# Minibinder replacements against translation initiation factor 6

The target is translation initiation factor 6 from Nitrososphaerota.

Target sequence: MDIIRLNVYRNPNIGIFLRSNDSHVLIPQGLSKNKVNIIKKYLDVSSLTISIGGSHLIGALTVMNNNAIMVSKLAEGYEIKKIEKQTGLNVVKLESKFTAIGNLIAVNDKGAIVSTLLTEKNVKQISESLQVTVKKMNISSINLAGALINATNKGAIVHPGITKKEIEIVSEVLKVNVEPATVNSGTPYVSSGITANSKNILVGNQTSGPELHILSKAFGI

Starting binder sequence: SIYLVVDKDSIIDMVENAAKYGEKAKNYKLIIEIVKKFLGVKDVKGYSKKQAEKLIKELIKKLKDPKNQKELKKIISKHEGVKEKNIILDFN

The two are predicted to dock like this:
């Protein structure tokens, strides 16, 4: 397992712009050909250059696992069709009043932790579309589960304010070890600075040596 | 393994931050060693936007040379603690 330090759009918050599973990475427009090649090489996936509702904030507007992709209500029909065609995965628009669904949902192939802002109808849609058990909960009373937790099928990192009881719940739902962490020299909204899959980790360039060690512990064995 | 990507945008960011914030910039010591080594420039603190842009263009021209890239990796490795072989350069 490798960890690659890089920025996107000169911004260390790479998780806002990128979303990956074990087969594809969704990439916004405007990155150089070589930057795209580095990203897909080190995630060991195919790349797809897209927008969601014309936005470059792909990580904030999507969630995905190896079963399906969910997109913001901002997504346009042609964007959805392109993603379906290129990935071969079902793409479902989440019927939520909130647009930045990547901030509300943390998921792997085994489970999802979702914000208490989501309705029971939203929870059912997530469970059925992504084929996972869903737990609705906040982390340290913060209702942004997707921003606070970043998970793969190998591990997860979480906002450092998480309690031991919350760690046990998140670990049971996601079926992975969970480590409190920061990225980019102290940022506690860990999903903002990372894009990971079961193979490798991309993280913002400002991430420190101690933070990198925690990422290795969480996602590596 | 830990890899570090250093590209044109990395150089732009380091020069602009050093020009604006001087010694307070996060990578100040690194970029000062780079501009000194490849351009003979002692400091960029207080450069205007135009001065920084001109310096960045000259620096990137130098850094496209494979011999200079080998030396650049040594400098970066010393400051970042990443092995030279794990530094990915892209100045194209």
């Amino acid at each position: 397992m490798d960890i690659i330090r890089l920025n996107v759009y000169r911004n260390p918050n790479i998780g806002i712009f990128l979303r990956s599973n074990d087969s594809h990475v969704l990439i916004p427009q405007g990155l150089s050909k070589n930057k795209v090649n580095i990203i897909k090489k080190y995630l060991d996936v195919s790349s797809l250059t897209i927008s969601i509702g014309g936005s470059h904030l792909i990580g904030a507007l999507t969630v995905m696992n190896n079963n399906a992709i969910m997109v913001s209500k901002l997504a346009e029909g042609y964007e959805i069709k392109k993603i379906e065609k290129q990935t071969g995965l079902n793409v479902v628009k989440l019927e939520s009043k909130f647009t930045a669904i990547g901030n509300l949902i943390a998921v792997n192939d085994k489970g999802a932790i979702v914000s208490t802002l989501l309705t029971e109808k939203n929870v059912k849609q997530i469970s059925e579309s992504l084929q996972v058990t869903v737990k609705k909960m906040n982390i340290s009373s913060i209702n942004l589960a997707g921003a606070l937790i970043n998970a793969t099928n190998k591990g997860a990192i979480v906002h450092p304010g998480i309690t031991k009881k919350e760690i046990e719940i998140v670990s049971e739902v996601l079926k992975v070890n969970v480590e409190p962490a920061t990225v980019n020299s102290g940022t506690p909204y860990v999903s903002s600075g990372i894009t990971a899959n079961s193979k490798n980790i991309l993280v913002g360039n400002q991430t420190s040596g101690p933070e990198l060690h925690i990422l290795s512990k969480a996602f590596g064995i | 393994s830990i890899y570090l990507v250093v590209d044109k945008d990395s150089i732009i960011d380091m020069v602009e931050n050093a020009a604006k914030y001087g010694e307070k910039a996060k990578n100040y010591k690194l970029i000062i060693e780079i501009v000194k080594k490849f351009l003979g420039v002692k400091d960029v603190k207080g450069y205007s936007k135009k001065q920084a842009e001109k310096l960045i263009k000259e620096l990137i021209k130098k850094l496209k040379d494979p011999k200079n890239q080998k030396e650049l990796k040594k400098i970066i490795s010393k400051h970042e603690g990443v092995k030279e072989k794990n530094i990915i350069l892209d100045f194209n």

However plausible they seem, all structures and binding effects here are computed, not measured.

## The binder's first strand and its neighbors

Problem: Would the S1D/I2V/D90N variant be a stronger or a weaker candidate for binding the target?

Solution: Weaker, the prediction suggests. In the binder's first strand, Asp1 keeps the backbone hydrogen bonds to target Asp2 and Ile3, but the smaller Val2 touches target Arg5 instead of Leu212. In the second strand, Asn90 still hydrogen-bonds to target Asn34 and adds contact with Ile38. Lost hydrophobic packing may matter, though the three effects cannot be separated.

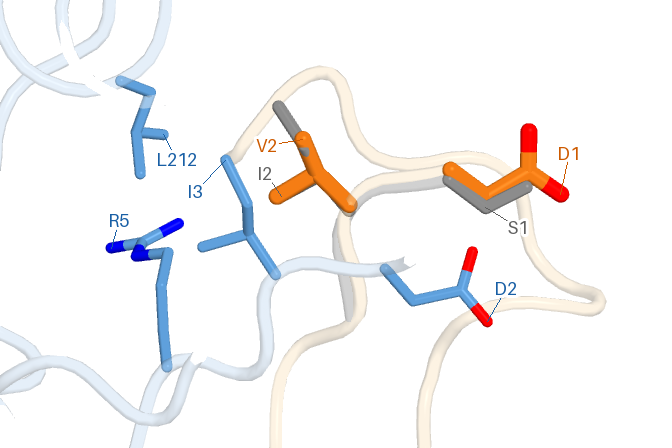
S1D and I2V near target Asp2, Ile3, Arg5 and Leu212, with old side chains gray, new ones orange and target residues blue. In every panel, a dashed line is a polar contact in that particular model; the text goes by what most predictions agree on, which may be fewer bonds.

Problem: Is the Y3W/E16V variant predicted to bind the target more strongly?

Solution: No, it is predicted to bind more weakly. Binder Trp3 retains tyrosine's packing against target Asp2, Ile4 and Tyr42, adding a hydrogen bond to Asp2. In the binder's first helix, however, uncharged Val16 cannot keep glutamate's salt bridge to target Arg10, a plausible cause of the decline.

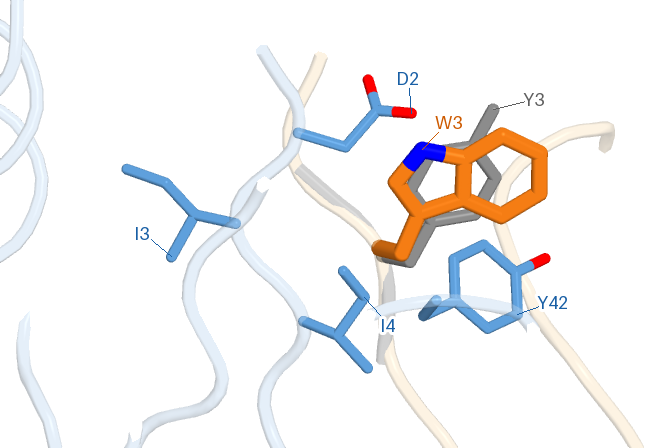
Y3W beside target Asp2, Ile3, Ile4 and Tyr42.

Problem: Evaluate the effect of V15I/K26D/E80F on the affinity of the binder for the target.

Solution: Predicted affinity falls sharply. The complex cannot be modelled with confidence, so the new contacts are unknown. In the parent sequence, Val15 has no stable target contact, the loop residue Lys26 hydrogen-bonds to target Ser185, and the fourth helix's Glu80 forms a salt bridge with target Arg5. Disrupting either polar interaction could contribute.

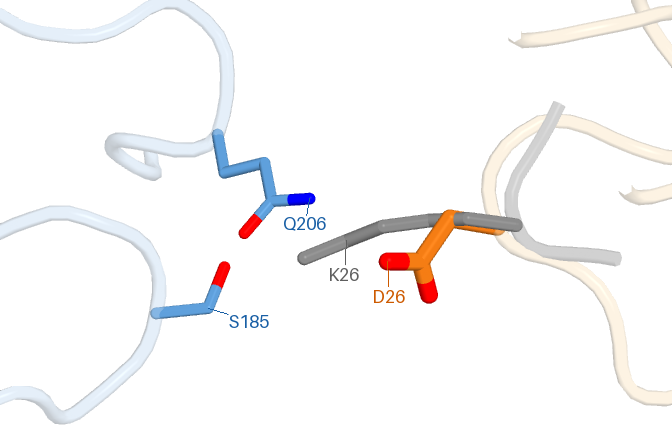
K26D near target Ser185 and Gln206.

Problem: Label the I12T variant as gain, loss, or neutral with respect to binding.

Solution: Neutral, as modelled. Isoleucine and the more polar threonine both merely graze target Arg10 from the binder's first helix, so little seems to be at stake. The starting design remains the parent sequence.

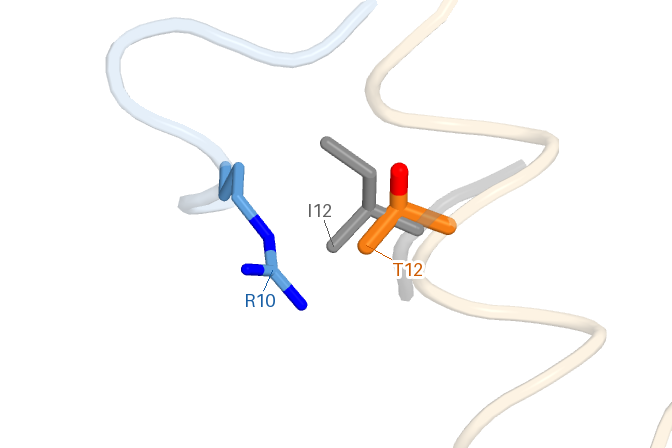
I12T beside target Arg10.

Problem: Would the I2W/N17E variant be a stronger or a weaker candidate for binding the target?

Solution: Stronger, it seems from the prediction. Where binder Ile2 reaches only target Leu212, Trp2 also lies against Ile3 and His213 and hydrogen-bonds to Ser216. Binder position 17 makes no lasting target contact as either residue, and the salt bridge from Glu80 to target Arg5 disappears. The broad aromatic ring is the likelier source of the gain, though it is not tested alone. This candidate becomes the parent sequence.

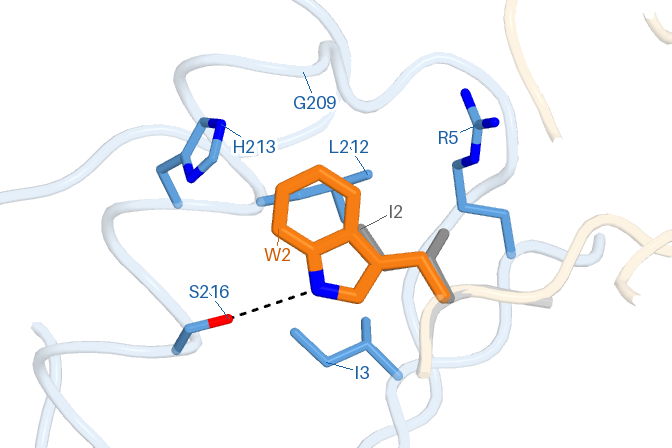
I2W among target Ile3, Leu212, His213 and Ser216.

Problem: Is the Y3G/E16K variant predicted to bind the target more strongly?

Solution: No, weaker binding is expected. Binder Gly3 keeps the backbone hydrogen bonds to target Ile3 and Arg5 but has no side chain to cover Asp2, Ile4 and Tyr42. Lys16 puts a positive charge near target Arg10, where there was a salt bridge. Binder Ser1 and Trp2 also lose hydrogen bonds. Both replacements could be costly.

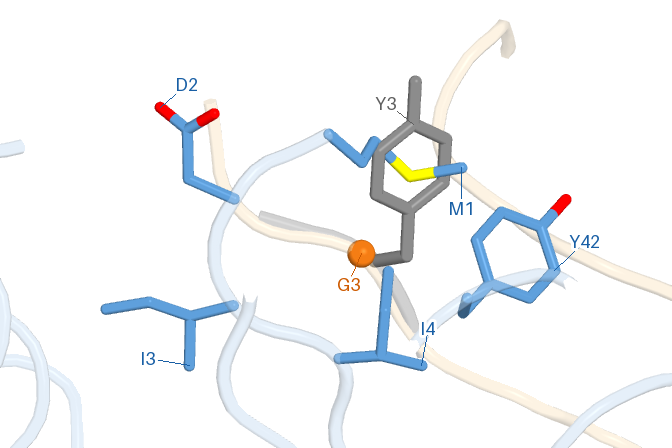
Y3G beside target Asp2, Ile4 and Tyr42.

Problem: Evaluate the effect of W2L/D9W on the affinity of the binder for the target.

Solution: Computed affinity drops steeply. Binder Leu2 still touches target Ile3 and Leu212 but loses His213 and Ser216. In the first helix, Trp9 rests against target Arg10 as aspartate did, without the complementary charge. Either change may outweigh the contacts gained elsewhere, which include the restored salt bridge from binder Glu80 to target Arg5.

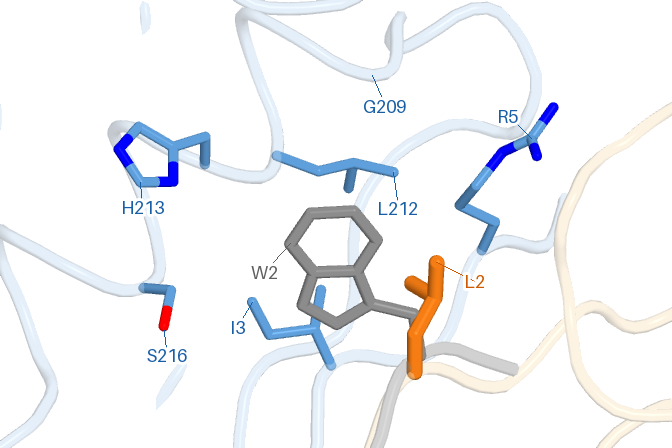
W2L among target Ile3, Leu212, His213 and Ser216.

## Side chains facing target Arg10 and the target's strand

Problem: Label the I12T variant of the Trp2-containing parent sequence as gain, loss, or neutral with respect to binding.

Solution: Predicted to be neutral. Binder Thr12 now packs against target Arg10, which isoleucine only brushes, and Lys26 regains a hydrogen bond to target Ser185. Extra contacts evidently need not improve a prediction, and Ile12 stays.

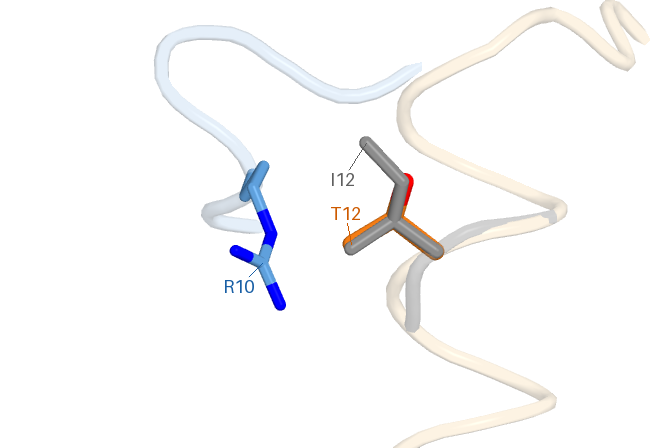
I12T next to target Arg10.

Problem: Would the V5Y variant be a stronger or a weaker candidate for binding the target?

Solution: Stronger, by prediction. Binder Tyr5 preserves valine's backbone pairing with target Arg5 and its packing against Leu6 and Ile38, while extending to Lys35. The ring probably covers more of the target's helix, since a lysine's hydrocarbon stem offers a good packing surface. Binder Lys26, Glu80 and Ile88 also gain contacts. This single replacement earns the credit and is carried forward.

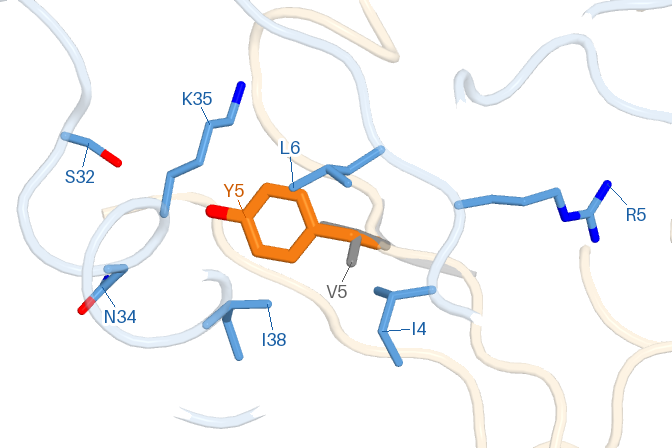
V5Y among target Arg5, Leu6, Lys35 and Ile38.

Problem: Is the Y3A/L4Y variant predicted to bind the target more strongly?

Solution: No, it appears weaker in the model. Binder Ala3 still touches target Ile4 and Tyr42 but no longer packs against Asp2. Tyr4 lies against target Arg5 just as leucine does, and binder Ser1 trades its backbone pairing with target Ile3 for a hydrogen bond to Asp2. Shrinking position 3 may leave the surface poorly covered, though Tyr4 could share the blame.

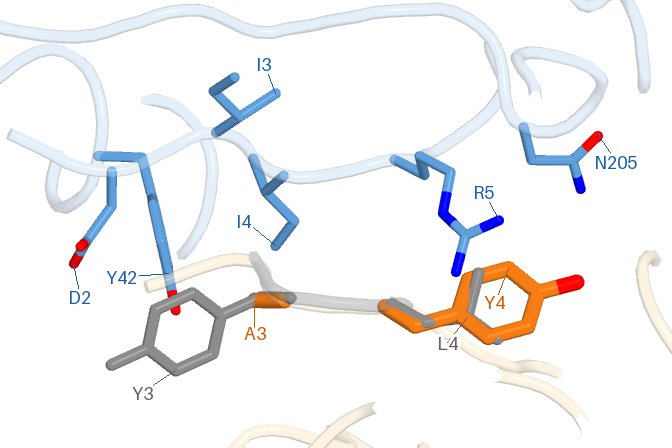
Y3A and L4Y near target Asp2, Ile4, Arg5 and Tyr42.

## The binder's strand, loops and first helix

Problem: Evaluate the effect of W2F/K26R/N92D on the affinity of the binder for the target.

Solution: Predicted affinity increases. Binder Phe2 keeps tryptophan's contacts with target Ile3, Leu212 and His213, and packs against Ser216 instead of hydrogen-bonding to it. Arg26, like lysine, hydrogen-bonds to target Ser185 and Gln206, but exchanges a bond to the Gln206 backbone for packing against that residue. The binder's terminal position 92 hardly reaches target Asn34 either way. A better fit at position 2 or 26 is plausible, but neither is isolated. All three replacements enter the parent sequence.

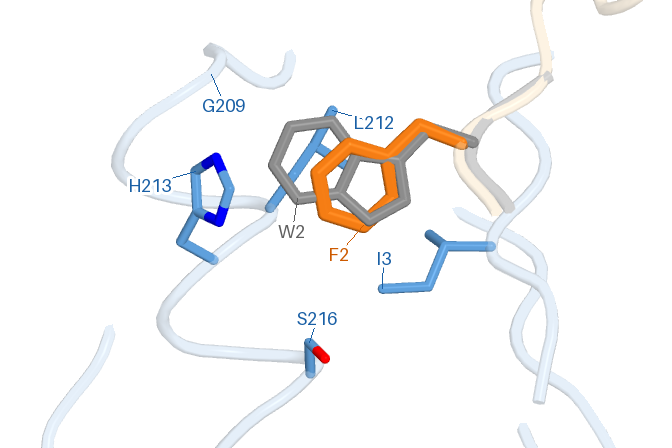
W2F among target Ile3, Leu212, His213 and Ser216.

Problem: Label the D13A/E16N variant as gain, loss, or neutral with respect to binding.

Solution: A predicted loss. Binder Asp13 and Glu16 both form salt bridges with target Arg10, whereas their uncharged replacements make no persistent target contact. Binder Asp9 picks up a salt bridge to Arg10, but apparently cannot make up for the missing pair.

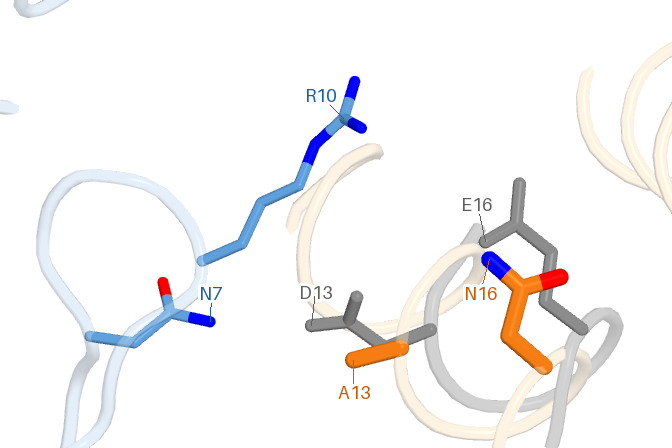
D13A and E16N near target Asn7 and Arg10.

Problem: Would the S1N/Y3R/D13Q variant be a stronger or a weaker candidate for binding the target?

Solution: Weaker, the modelling indicates. Binder Asn1 loses a backbone hydrogen bond to target Asp2. Arg3 keeps tyrosine's packing partners, adding a salt bridge to target Asp2 and a hydrogen bond to Tyr42. Gln13 leaves target Arg10 to hydrogen-bond with Asn205, and binder Glu16 loses its bridge to Arg10 while Asp9 gains one. The disturbance around Arg10 may outweigh the new polar contacts.

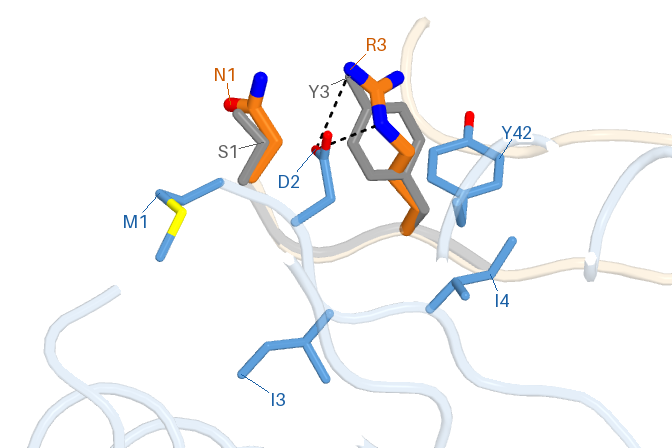
Y3R and S1N near target Met1, Asp2, Ile4 and Tyr42.

Problem: Is the S1N variant predicted to bind the target more strongly?

Solution: No, its predicted binding is comparable, and Ser1 is retained. Either binder residue uses its backbone to hydrogen-bond with target Met1, Asp2 and Ile3, so the side chain seems to matter little. This points to Y3R, D13Q or both as the trouble in the previous candidate.

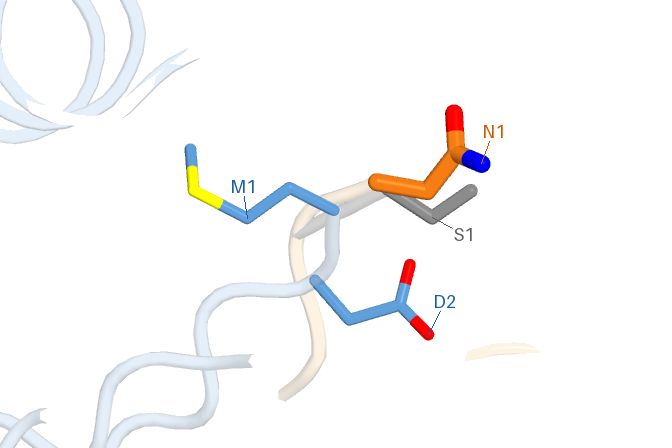
S1N beside target Met1 and Asp2.

Problem: Evaluate the effect of L4V/I12V on the affinity of the binder for the target.

Solution: Modelled affinity decreases. Binder Val4 still packs against target Arg5, and Val12 makes fuller contact with target Arg10 than isoleucine does. The contacts do not explain the decline. The earlier tolerance of threonine at position 12 casts some suspicion on L4V.

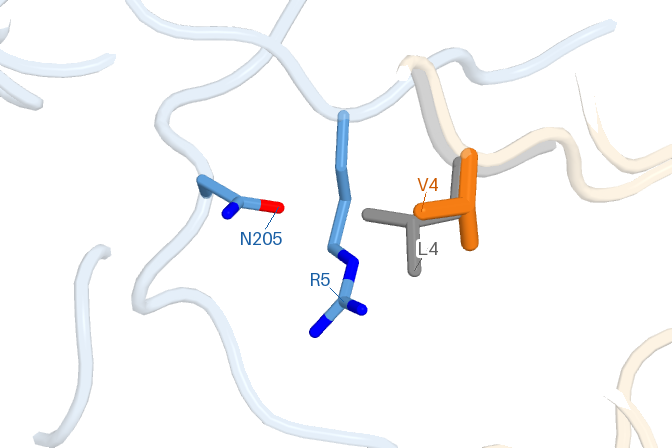
L4V near target Arg5 and Asn205.

Problem: Label the D13G variant as gain, loss, or neutral with respect to binding.

Solution: Loss, according to the prediction. Binder Gly13 gives up both aspartate's packing and its salt bridge with target Arg10, and glycine may also loosen the helix. This lone replacement supports a role for Asp13, consistent with the declines in the candidates carrying alanine or glutamine there.

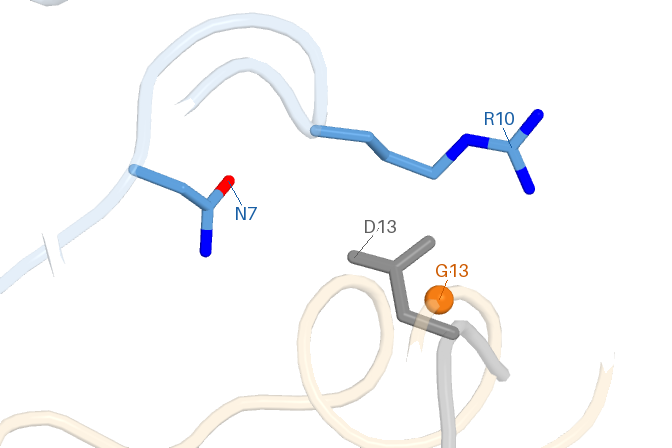
D13G near target Asn7 and Arg10.

## What the target wants from a binder

The best design is the W2F/K26R/N92D candidate, which differs from the start by I2F/V5Y/N17E/K26R/N92D. Its interface is modelled confidently, and its predicted binding is far better than the starting design's.

Final binder sequence: SFYLYVDKDSIIDMVEEAAKYGEKARNYKLIIEIVKKFLGVKDVKGYSKKQAEKLIKELIKKLKDPKNQKELKKIISKHEGVKEKNIILDFD

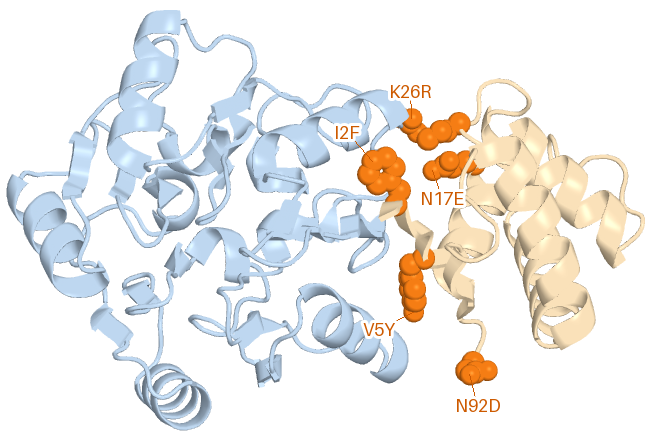
The whole final complex, with the target pale blue, the binder pale orange and side chains that differ from the start as orange spheres.

The predictions favor a binder strand whose positions 1, 3 and 5 pair through the backbone with the target's N-terminal strand. They favor aromatic side chains along it: phenylalanine or tryptophan at position 2 against target Leu212 and His213, Tyr3 against Ile4 and Tyr42, and Tyr5 against Leu6, Lys35 and Ile38. Of these, only Tyr5 is tested alone.

They also favor acidic residues facing target Arg10, most clearly binder Asp13, with Glu16 and Asp9 alongside. A long basic side chain at binder position 26 appears to suit target Ser185 and Gln206. In the final model, binder Asp7 and Glu80 form salt bridges with target Lys35 and Arg5, respectively, while binder Ile88 and Asp90 meet the target helix bearing Asn34, Ile38 and Tyr42.

Binder positions 1 and 12 tolerate asparagine and threonine, respectively. The predictions discourage removing or reversing the negative charge near target Arg10. With less certainty, because these replacements come in combinations, they also discourage aliphatic side chains at binder position 2 and replacing Tyr3 or Leu4.